Side-chain swaps in a nanobody against an Abiotrophia rhodanese domain

This site on a rhodanese domain-containing protein from Abiotrophia mixes arginines and lysines with acidic residues and an isoleucine. A binder must cover that surface while compensating its charged groups for the water they lose. The structures described here are computed, and each outcome is a predicted shift in binding rather than a measurement.

Target sequence: MRELADLRAVEDFKAQNPEGLVIDVRSQADYEEGHMEGALHHPEETILTDLADRDKTLPIAVYCNRGIKSRRVAQSLEAAGFSNIYNYTPGLKG

Starting nanobody: EVQLVESGGGLVQAGGSLRLSCAASGFTLPIDEMYWYRQAPGKEREWVAAISSGGIAQYADSVKGRFTISRDNSKNTVYLQMNSLKPEDTAVYYCNVDVPDPSGRELDYWGQGTQVTVSS

Here is the predicted structure of the unmutated complex.
């Protein structure tokens, strides 16, 4: 996967990939309290099932609170055959 | 009462080893993620290692191959085995845990820190 080092990199990802997804992998309660504008919610526990029918070349950026859980999720997506995965390194708390 | 009690810090020669422990007590829900962070003088706190409830470990690049995180869920304890220590590893080491509240929101708790000093 590729790392997105800051919010500018996230905005560049969105601009370069208008059909790409930004996905929050945190709990439902965290997502409801606040999340990145336009982000979809697919928690770590369900994301592989949720995305099972998606095009594996689809650009996908994942994030969490710290960038640690989302890096693990990004690796799981790559192991499932997704070829265009990004991780937001700082997370929402960092 | 919720407590995180860290131990195992100290002074060690470069090339040496230390084993840190952090025992968590007083939580009513299972601990989700467990982490080690460190903060050197004049620097920001940085992530060192993480371990999921299922035992999947992750490491910062600076410590891969030298440090090993593990956990014992029956004791709510996380460990950091630190081998091949370098002066650059000198820092206060903090344990940190994520625990869900009743609504499912992840709350984090921090220990007081334990000093690790690596002399050349």

Numbering is sequential along each chain, not by an antibody scheme. At the start, binder Y35, Y37, N96, D98 and D108 surround target R66. Binder W47 and Q58 meet target I68, while binder D32, E33 and I56 face target K69 and R72. All swaps are in the binder. Each design is made from, and compared with, the template, meaning the best design so far.

A50I with I56V, both in CDR2, is predicted to diminish binding sharply. In the template, A50 grazes target I68 and I56 rests against target R72. The design cannot be placed reliably, so crowding by the larger I50 is only a possible explanation.

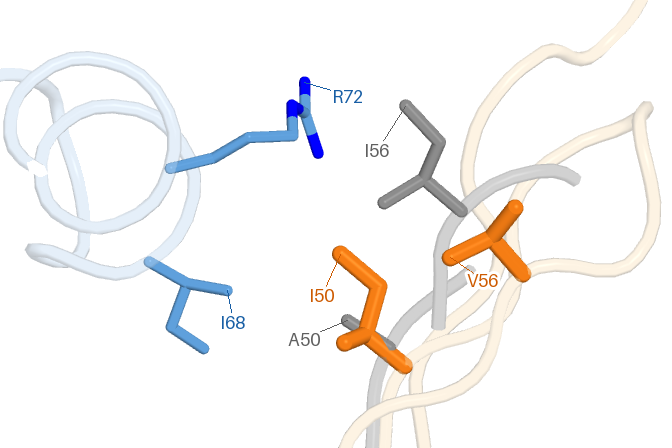
A50I and I56V near target I68 and R72, with old side chains gray, new ones orange and target residues blue. Here and below, any dashes link polar atoms that lie close in one sampled model; the text counts only contacts that most of the models share.

With I56T and Q58N, predicted affinity is lower. T56 still lies against target R72. N58 keeps the glutamine's hydrogen bonds to that arginine and the target I68 backbone but, being shorter, no longer packs against I68. Binder D61 gains a salt bridge to target R71, while binder D108 loses one to target K93.

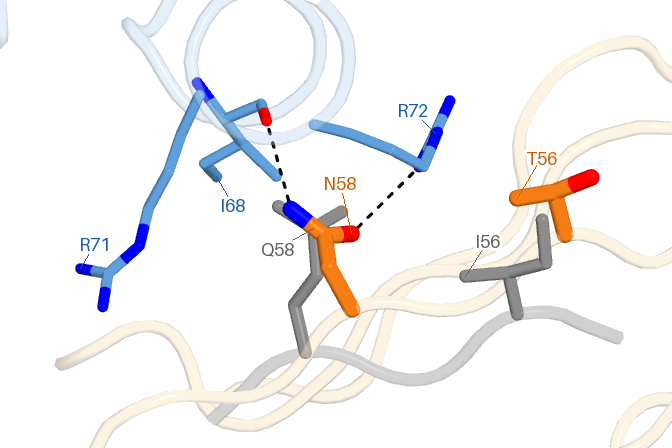
Q58N and I56T with target I68, R71 and R72.

The design combining Y35D and S52F underperforms in silico. F52 covers target I68, K69 and R72, where serine hardly made contact. However, D35 gives up the tyrosine's packing against target R66 and I68, and binder Y37 loses its hydrogen bond to R66. The new ring apparently does not make up for these losses.

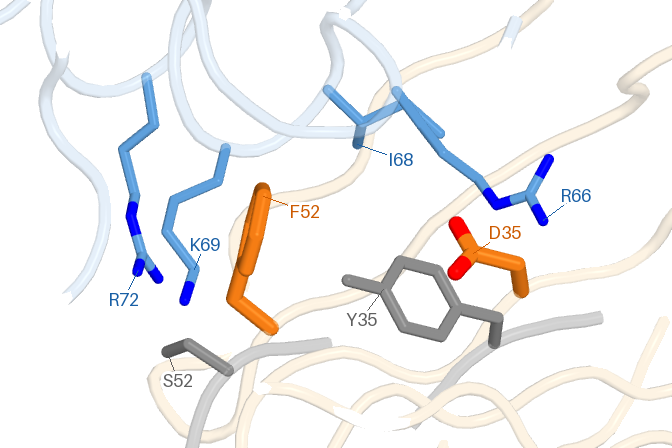
S52F and Y35D with target R66, I68, K69 and R72.

Y35W, Q58Y and R105N together give much lower predicted affinity. They put larger rings beside target I68 and remove the charge that paired binder R105 with target E33. No dependable complex emerges to show which matters most.

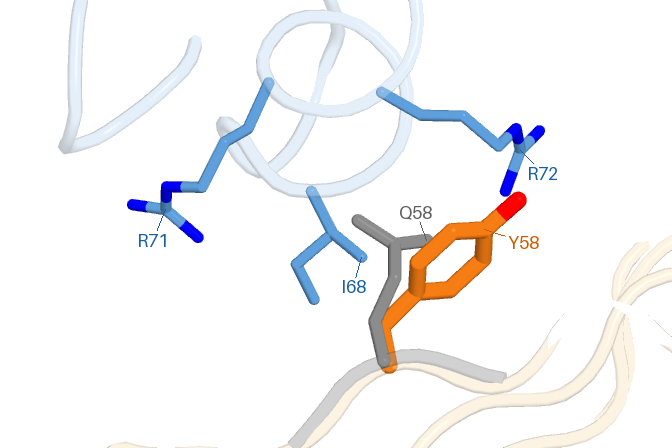
Q58Y near target I68, R71 and R72, with the variant laid onto the template's pose.

D98G with S103Y, both in CDR3, is predicted to diminish binding. Glycine cannot form the aspartate's salt bridge to target R66, and Y103, like the serine, only brushes target A29. The lost charge pair is the likelier cause, although binder E106 also shifts, hydrogen bonding to target N65 near the like-charged target D30.

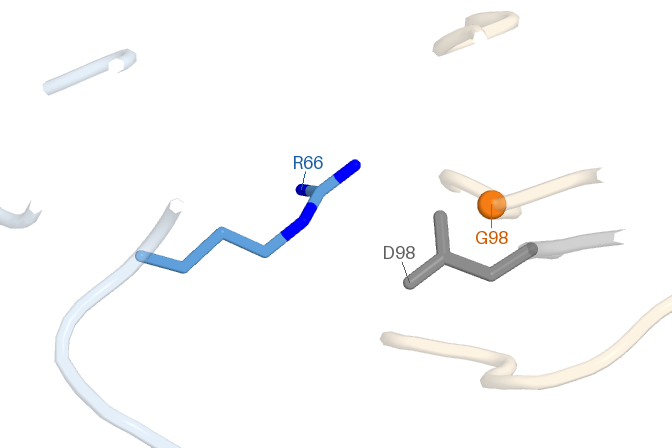
D98G beside target R66.

Predicted affinity is far lower with Y35Q and I56W. W56 extends the isoleucine's contact from target R72 to target Q75, but Q35 scarcely reaches target R66 and I68. Hydrogen bonds from binder N96 to R66 and binder Q58 to R72 also disappear, suggesting that the center of the interface loosens.

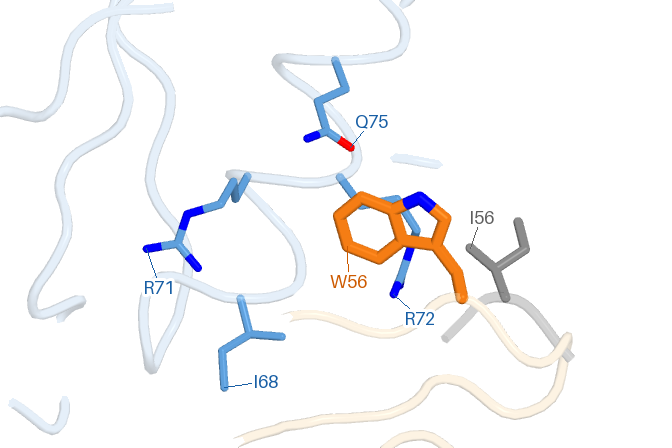
I56W with target I68, R71, R72 and Q75.

E33A with A50L underperforms badly in silico and yields no trustworthy pose. Alanine removes the binder glutamate that lay against target K69 and paired with target R72. Leucine adds bulk near target I68, and either swap could be responsible.

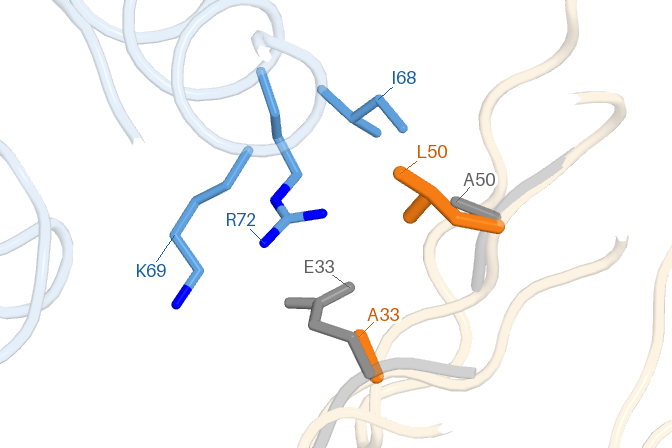
E33A and A50L near target I68, K69 and R72, with the variant laid onto the template's pose.

E33I, Y35F and E106Q are predicted to diminish binding greatly. The binder loses its glutamate facing target R72, the hydroxyl of its ring at target R66, and a peripheral charge near target K93. The placement is too uncertain for contacts to explain the result.

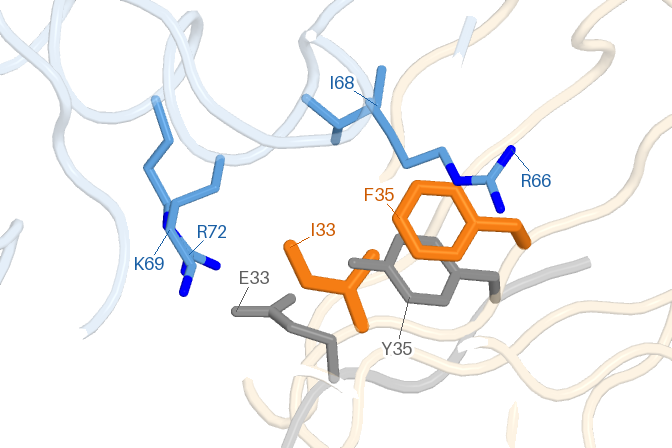
E33I and Y35F with target R66, I68, K69 and R72.

For E33L with S103T, predicted affinity is much lower. L33 keeps the contact with target K69 and removes a charge near target E44, but cannot form the salt bridge to target R72. Binder D32 takes over that pairing, and binder E106 pairs with K69. Binder I56 and Q58, however, both disengage from R72, which may be the cost. T103 remains marginal at target A29.

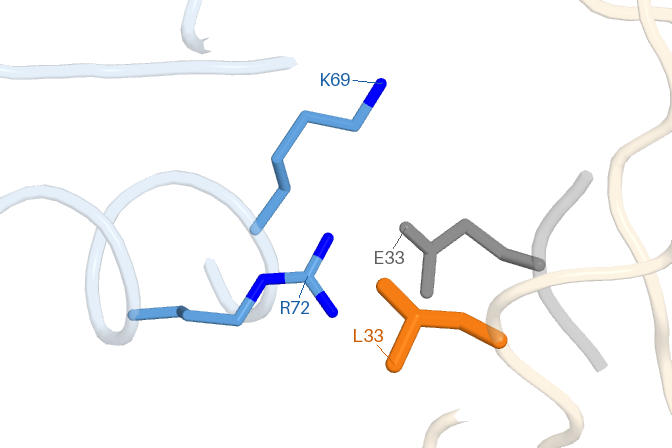
E33L with target K69 and R72.

Q58E with N96D underperforms in silico, although both new acids form salt bridges. D96 turns a hydrogen bond to target R66 into an ion pair. E58 pairs with target R71 but abandons the glutamine's contacts with target I68 and R72, and binder I56 also leaves R72. Charge matching seems a poor substitute for that close fit.

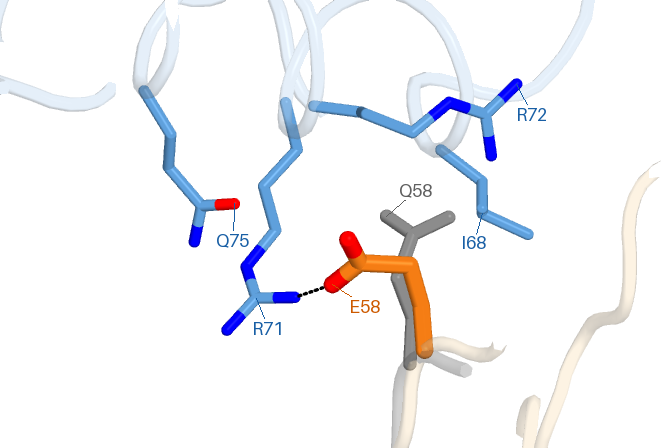
Q58E with target I68, R71, R72 and Q75.

R105T with D108W, both in CDR3, is predicted to boost binding. T105 holds target E33 through a hydrogen bond in place of a salt bridge. W108 trades the aspartate's salt bridges to target R66 and K93 for packing against both and against target N65. An indole suits such neighbors, since it can cover their long aliphatic stems. Binder Y35 and E106 gain hydrogen bonds to R66 and N65, respectively. This design becomes the template.

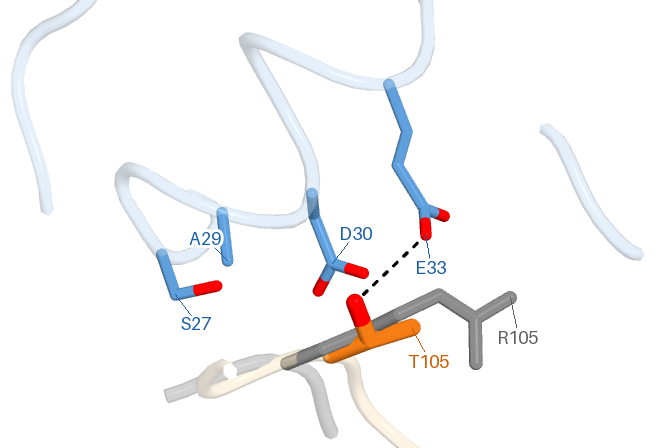
R105T with target S27, A29, D30 and E33.

T105R with L107I outperforms that template in silico and replaces it. The restored arginine recovers its salt bridge to target E33 and also lies against target A29, while position 107 has no lasting target contact before or after. This suggests that the previous gain came from W108 rather than T105, although an indirect effect of I107 remains possible.

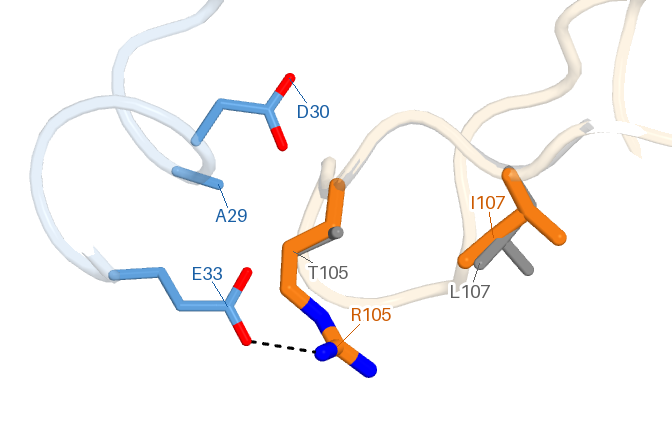
T105R and L107I with target A29, D30 and E33.

I56W, Q58G and W108D give far lower predicted affinity. W56 adds target I68 to its contact with target R72, but G58 loses all the glutamine's interactions. D108 regains salt bridges to target R66 and K93 at the expense of the indole's packing, and binder E106 leaves target N65. Losses in both CDR2 and CDR3 plausibly contribute.

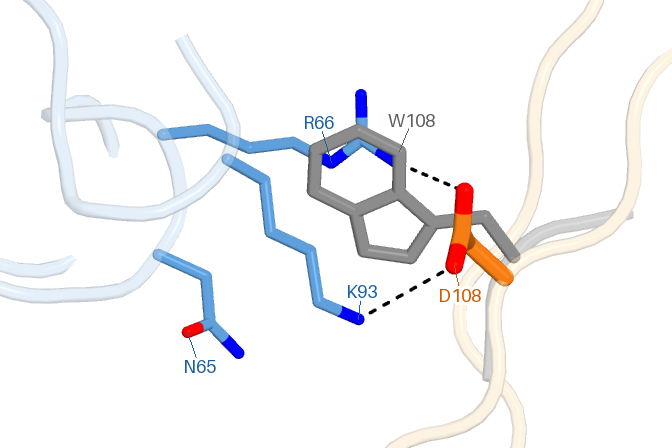
W108D with target N65, R66 and K93.

L29F, E33L and P100R together are predicted to boost binding, and all are carried into the template. Where proline had no stable contact, R100 lies against target S27 and forms a salt bridge with target E45. L33 rests along target K69 and R72, removing the charge near target E44, and binder D32 switches from K69 to R72. Binder I56 leaves R72, and binder Q58 turns toward target R71. Position 29 stays off the interface. Because E33L also appeared in a much poorer design, R100 is the more plausible source of the gain, though no design isolates it.

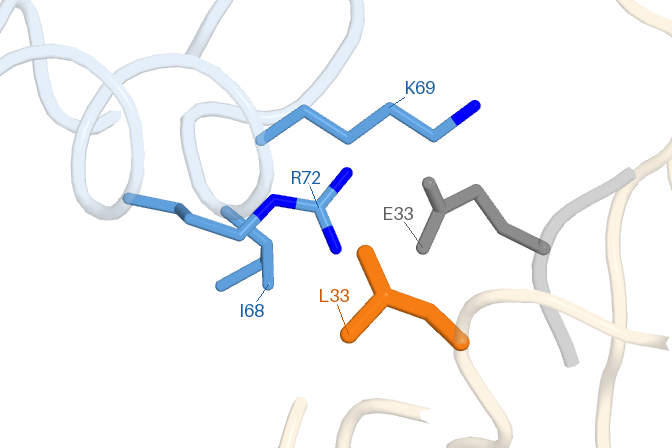
E33L with target I68, K69 and R72.

D32Q, Q58F and E106N underperform by a wide margin in silico, with no reliable pose. The swaps remove the acids that pair with target R72 and K69. Phenylalanine also cannot make the glutamine's hydrogen bonds to target R71 and the target I68 backbone.

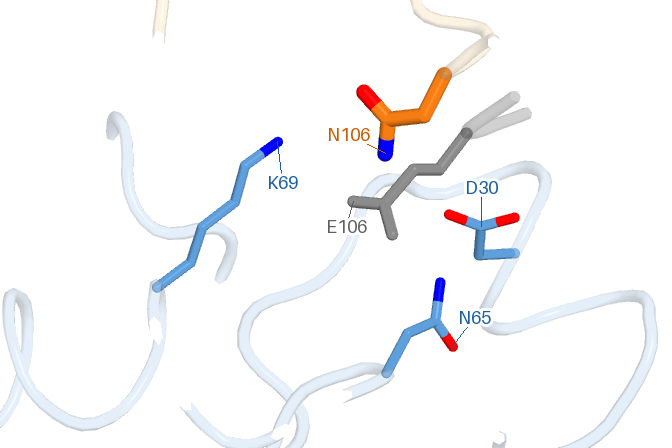
E106N near target D30, N65 and K69, with the variant laid onto the template's pose.

Predicted affinity is far lower with D98P and R105F, and the binder's position is unresolved. In the template, D98 pairs with target R66 and K69, and R105 with target E33. Neither replacement is charged, and proline may also distort CDR3.

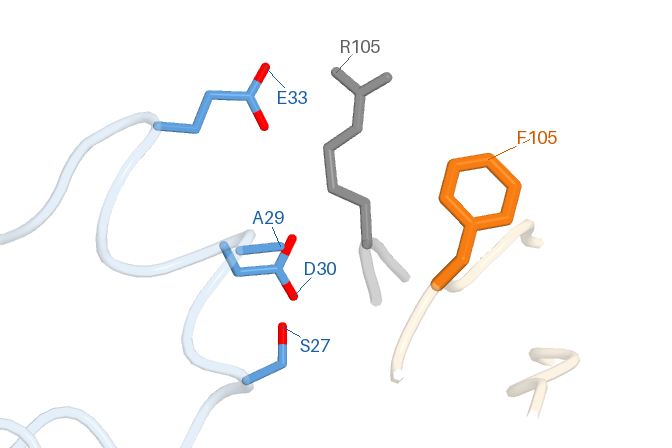
R105F near target S27, A29, D30 and E33, with the variant laid onto the template's pose.

Y35H, Q58K and S103D are predicted to diminish binding severely. Histidine offers a smaller ring to target R66 and I68, lysine brings positive charge toward target R71, and aspartate alters a position that only skims target A29. Without a credible pose, any mismatch remains conjecture.

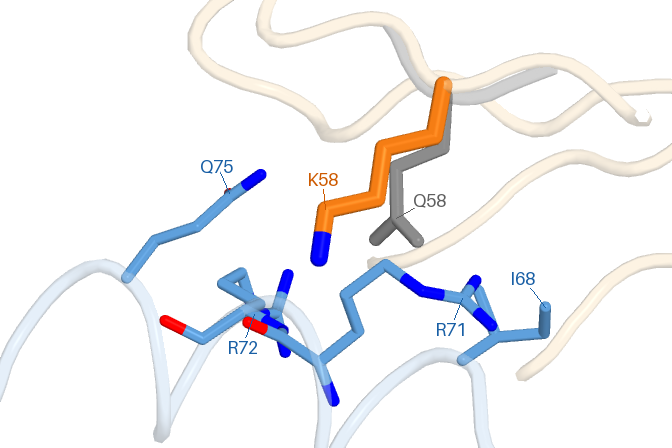
Q58K near target I68, R71, R72 and Q75, with the variant laid onto the template's pose.

A50M with R105Y strongly underperforms in silico. The binder adopts a different pose, with M50 against target E45 instead of near target I68, and Y105 against target R66 instead of target E33. Added bulk and the lost salt bridge may both disfavor the original arrangement.

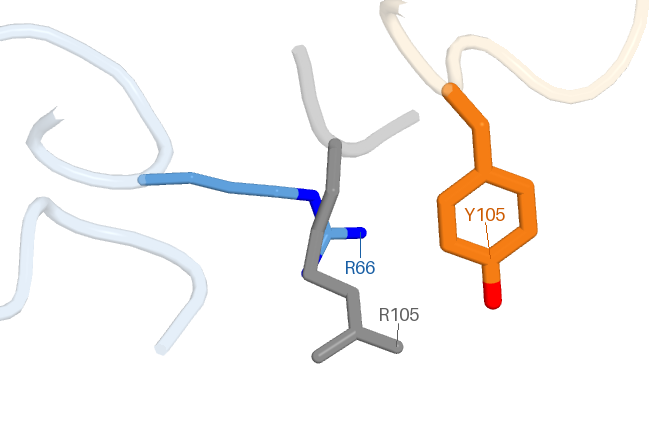
R105Y beside target R66, with the template laid onto the new pose.

With Y35P, N96Y and S103Q, predicted affinity is much lower. P35 keeps contact with target I68 but not target R66, and both Y96 and binder Y37 lack the former hydrogen bonds to that arginine. Q103 stays peripheral. New salt bridges from binder D32 to target K69 and binder R100 to target D30 apparently cannot compensate.

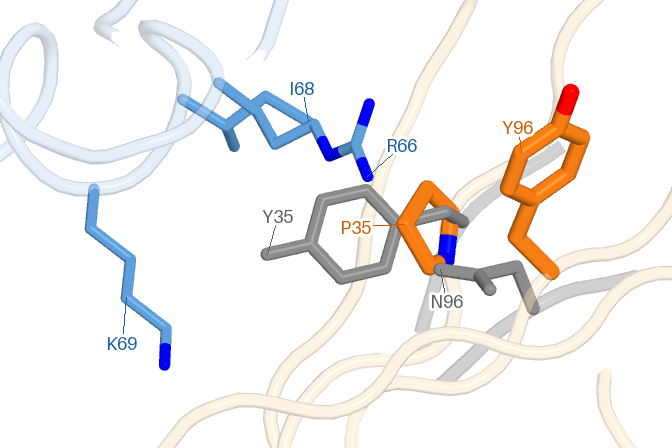
Y35P and N96Y with target R66, I68 and K69.

The best design overall carries L29F, E33L, P100R, L107I and D108W. Its modelled interface is confident, and its predicted affinity is far higher than that of the starting nanobody.

Final sequence: EVQLVESGGGLVQAGGSLRLSCAASGFTFPIDLMYWYRQAPGKEREWVAAISSGGIAQYADSVKGRFTISRDNSKNTVYLQMNSLKPEDTAVYYCNVDVRDPSGREIWYWGQGTQVTVSS

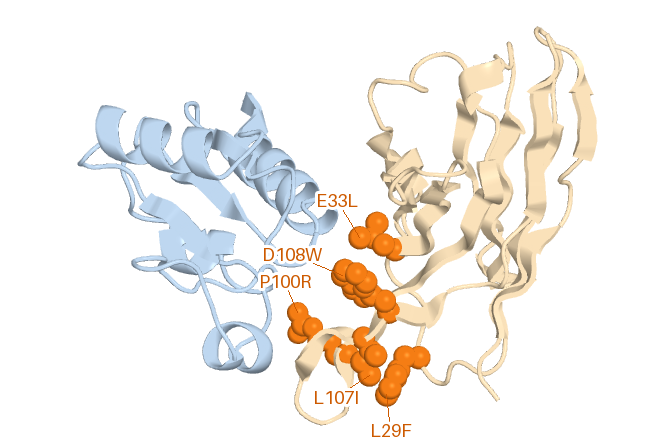
The final complex, with the target pale blue, the binder pale orange and side chains that differ from the start as orange spheres.

The predictions favor a binder that encloses target R66, using tyrosine at 35 for packing, Y37 and N96 for hydrogen bonds, D98 for charge, and tryptophan at 108 to cover it along with target K93. At target I68 they favor binder Y35 and W47 against the side chain and glutamine at 58 bonding to the backbone. Around this center, binder acids at 32 and 106 meet target R72 and K69, and binder arginines at 100 and 105 meet target E45 and E33. Leucine at binder position 33 is compatible, depending on context.

The predictions disfavor replacing binder Y35, Q58 or D98, enlarging binder A50, or putting an aromatic ring at 105, although each was tested only alongside other swaps. They also argue against adding a salt bridge or a bulky side chain at the cost of close contact with target R66 and I68.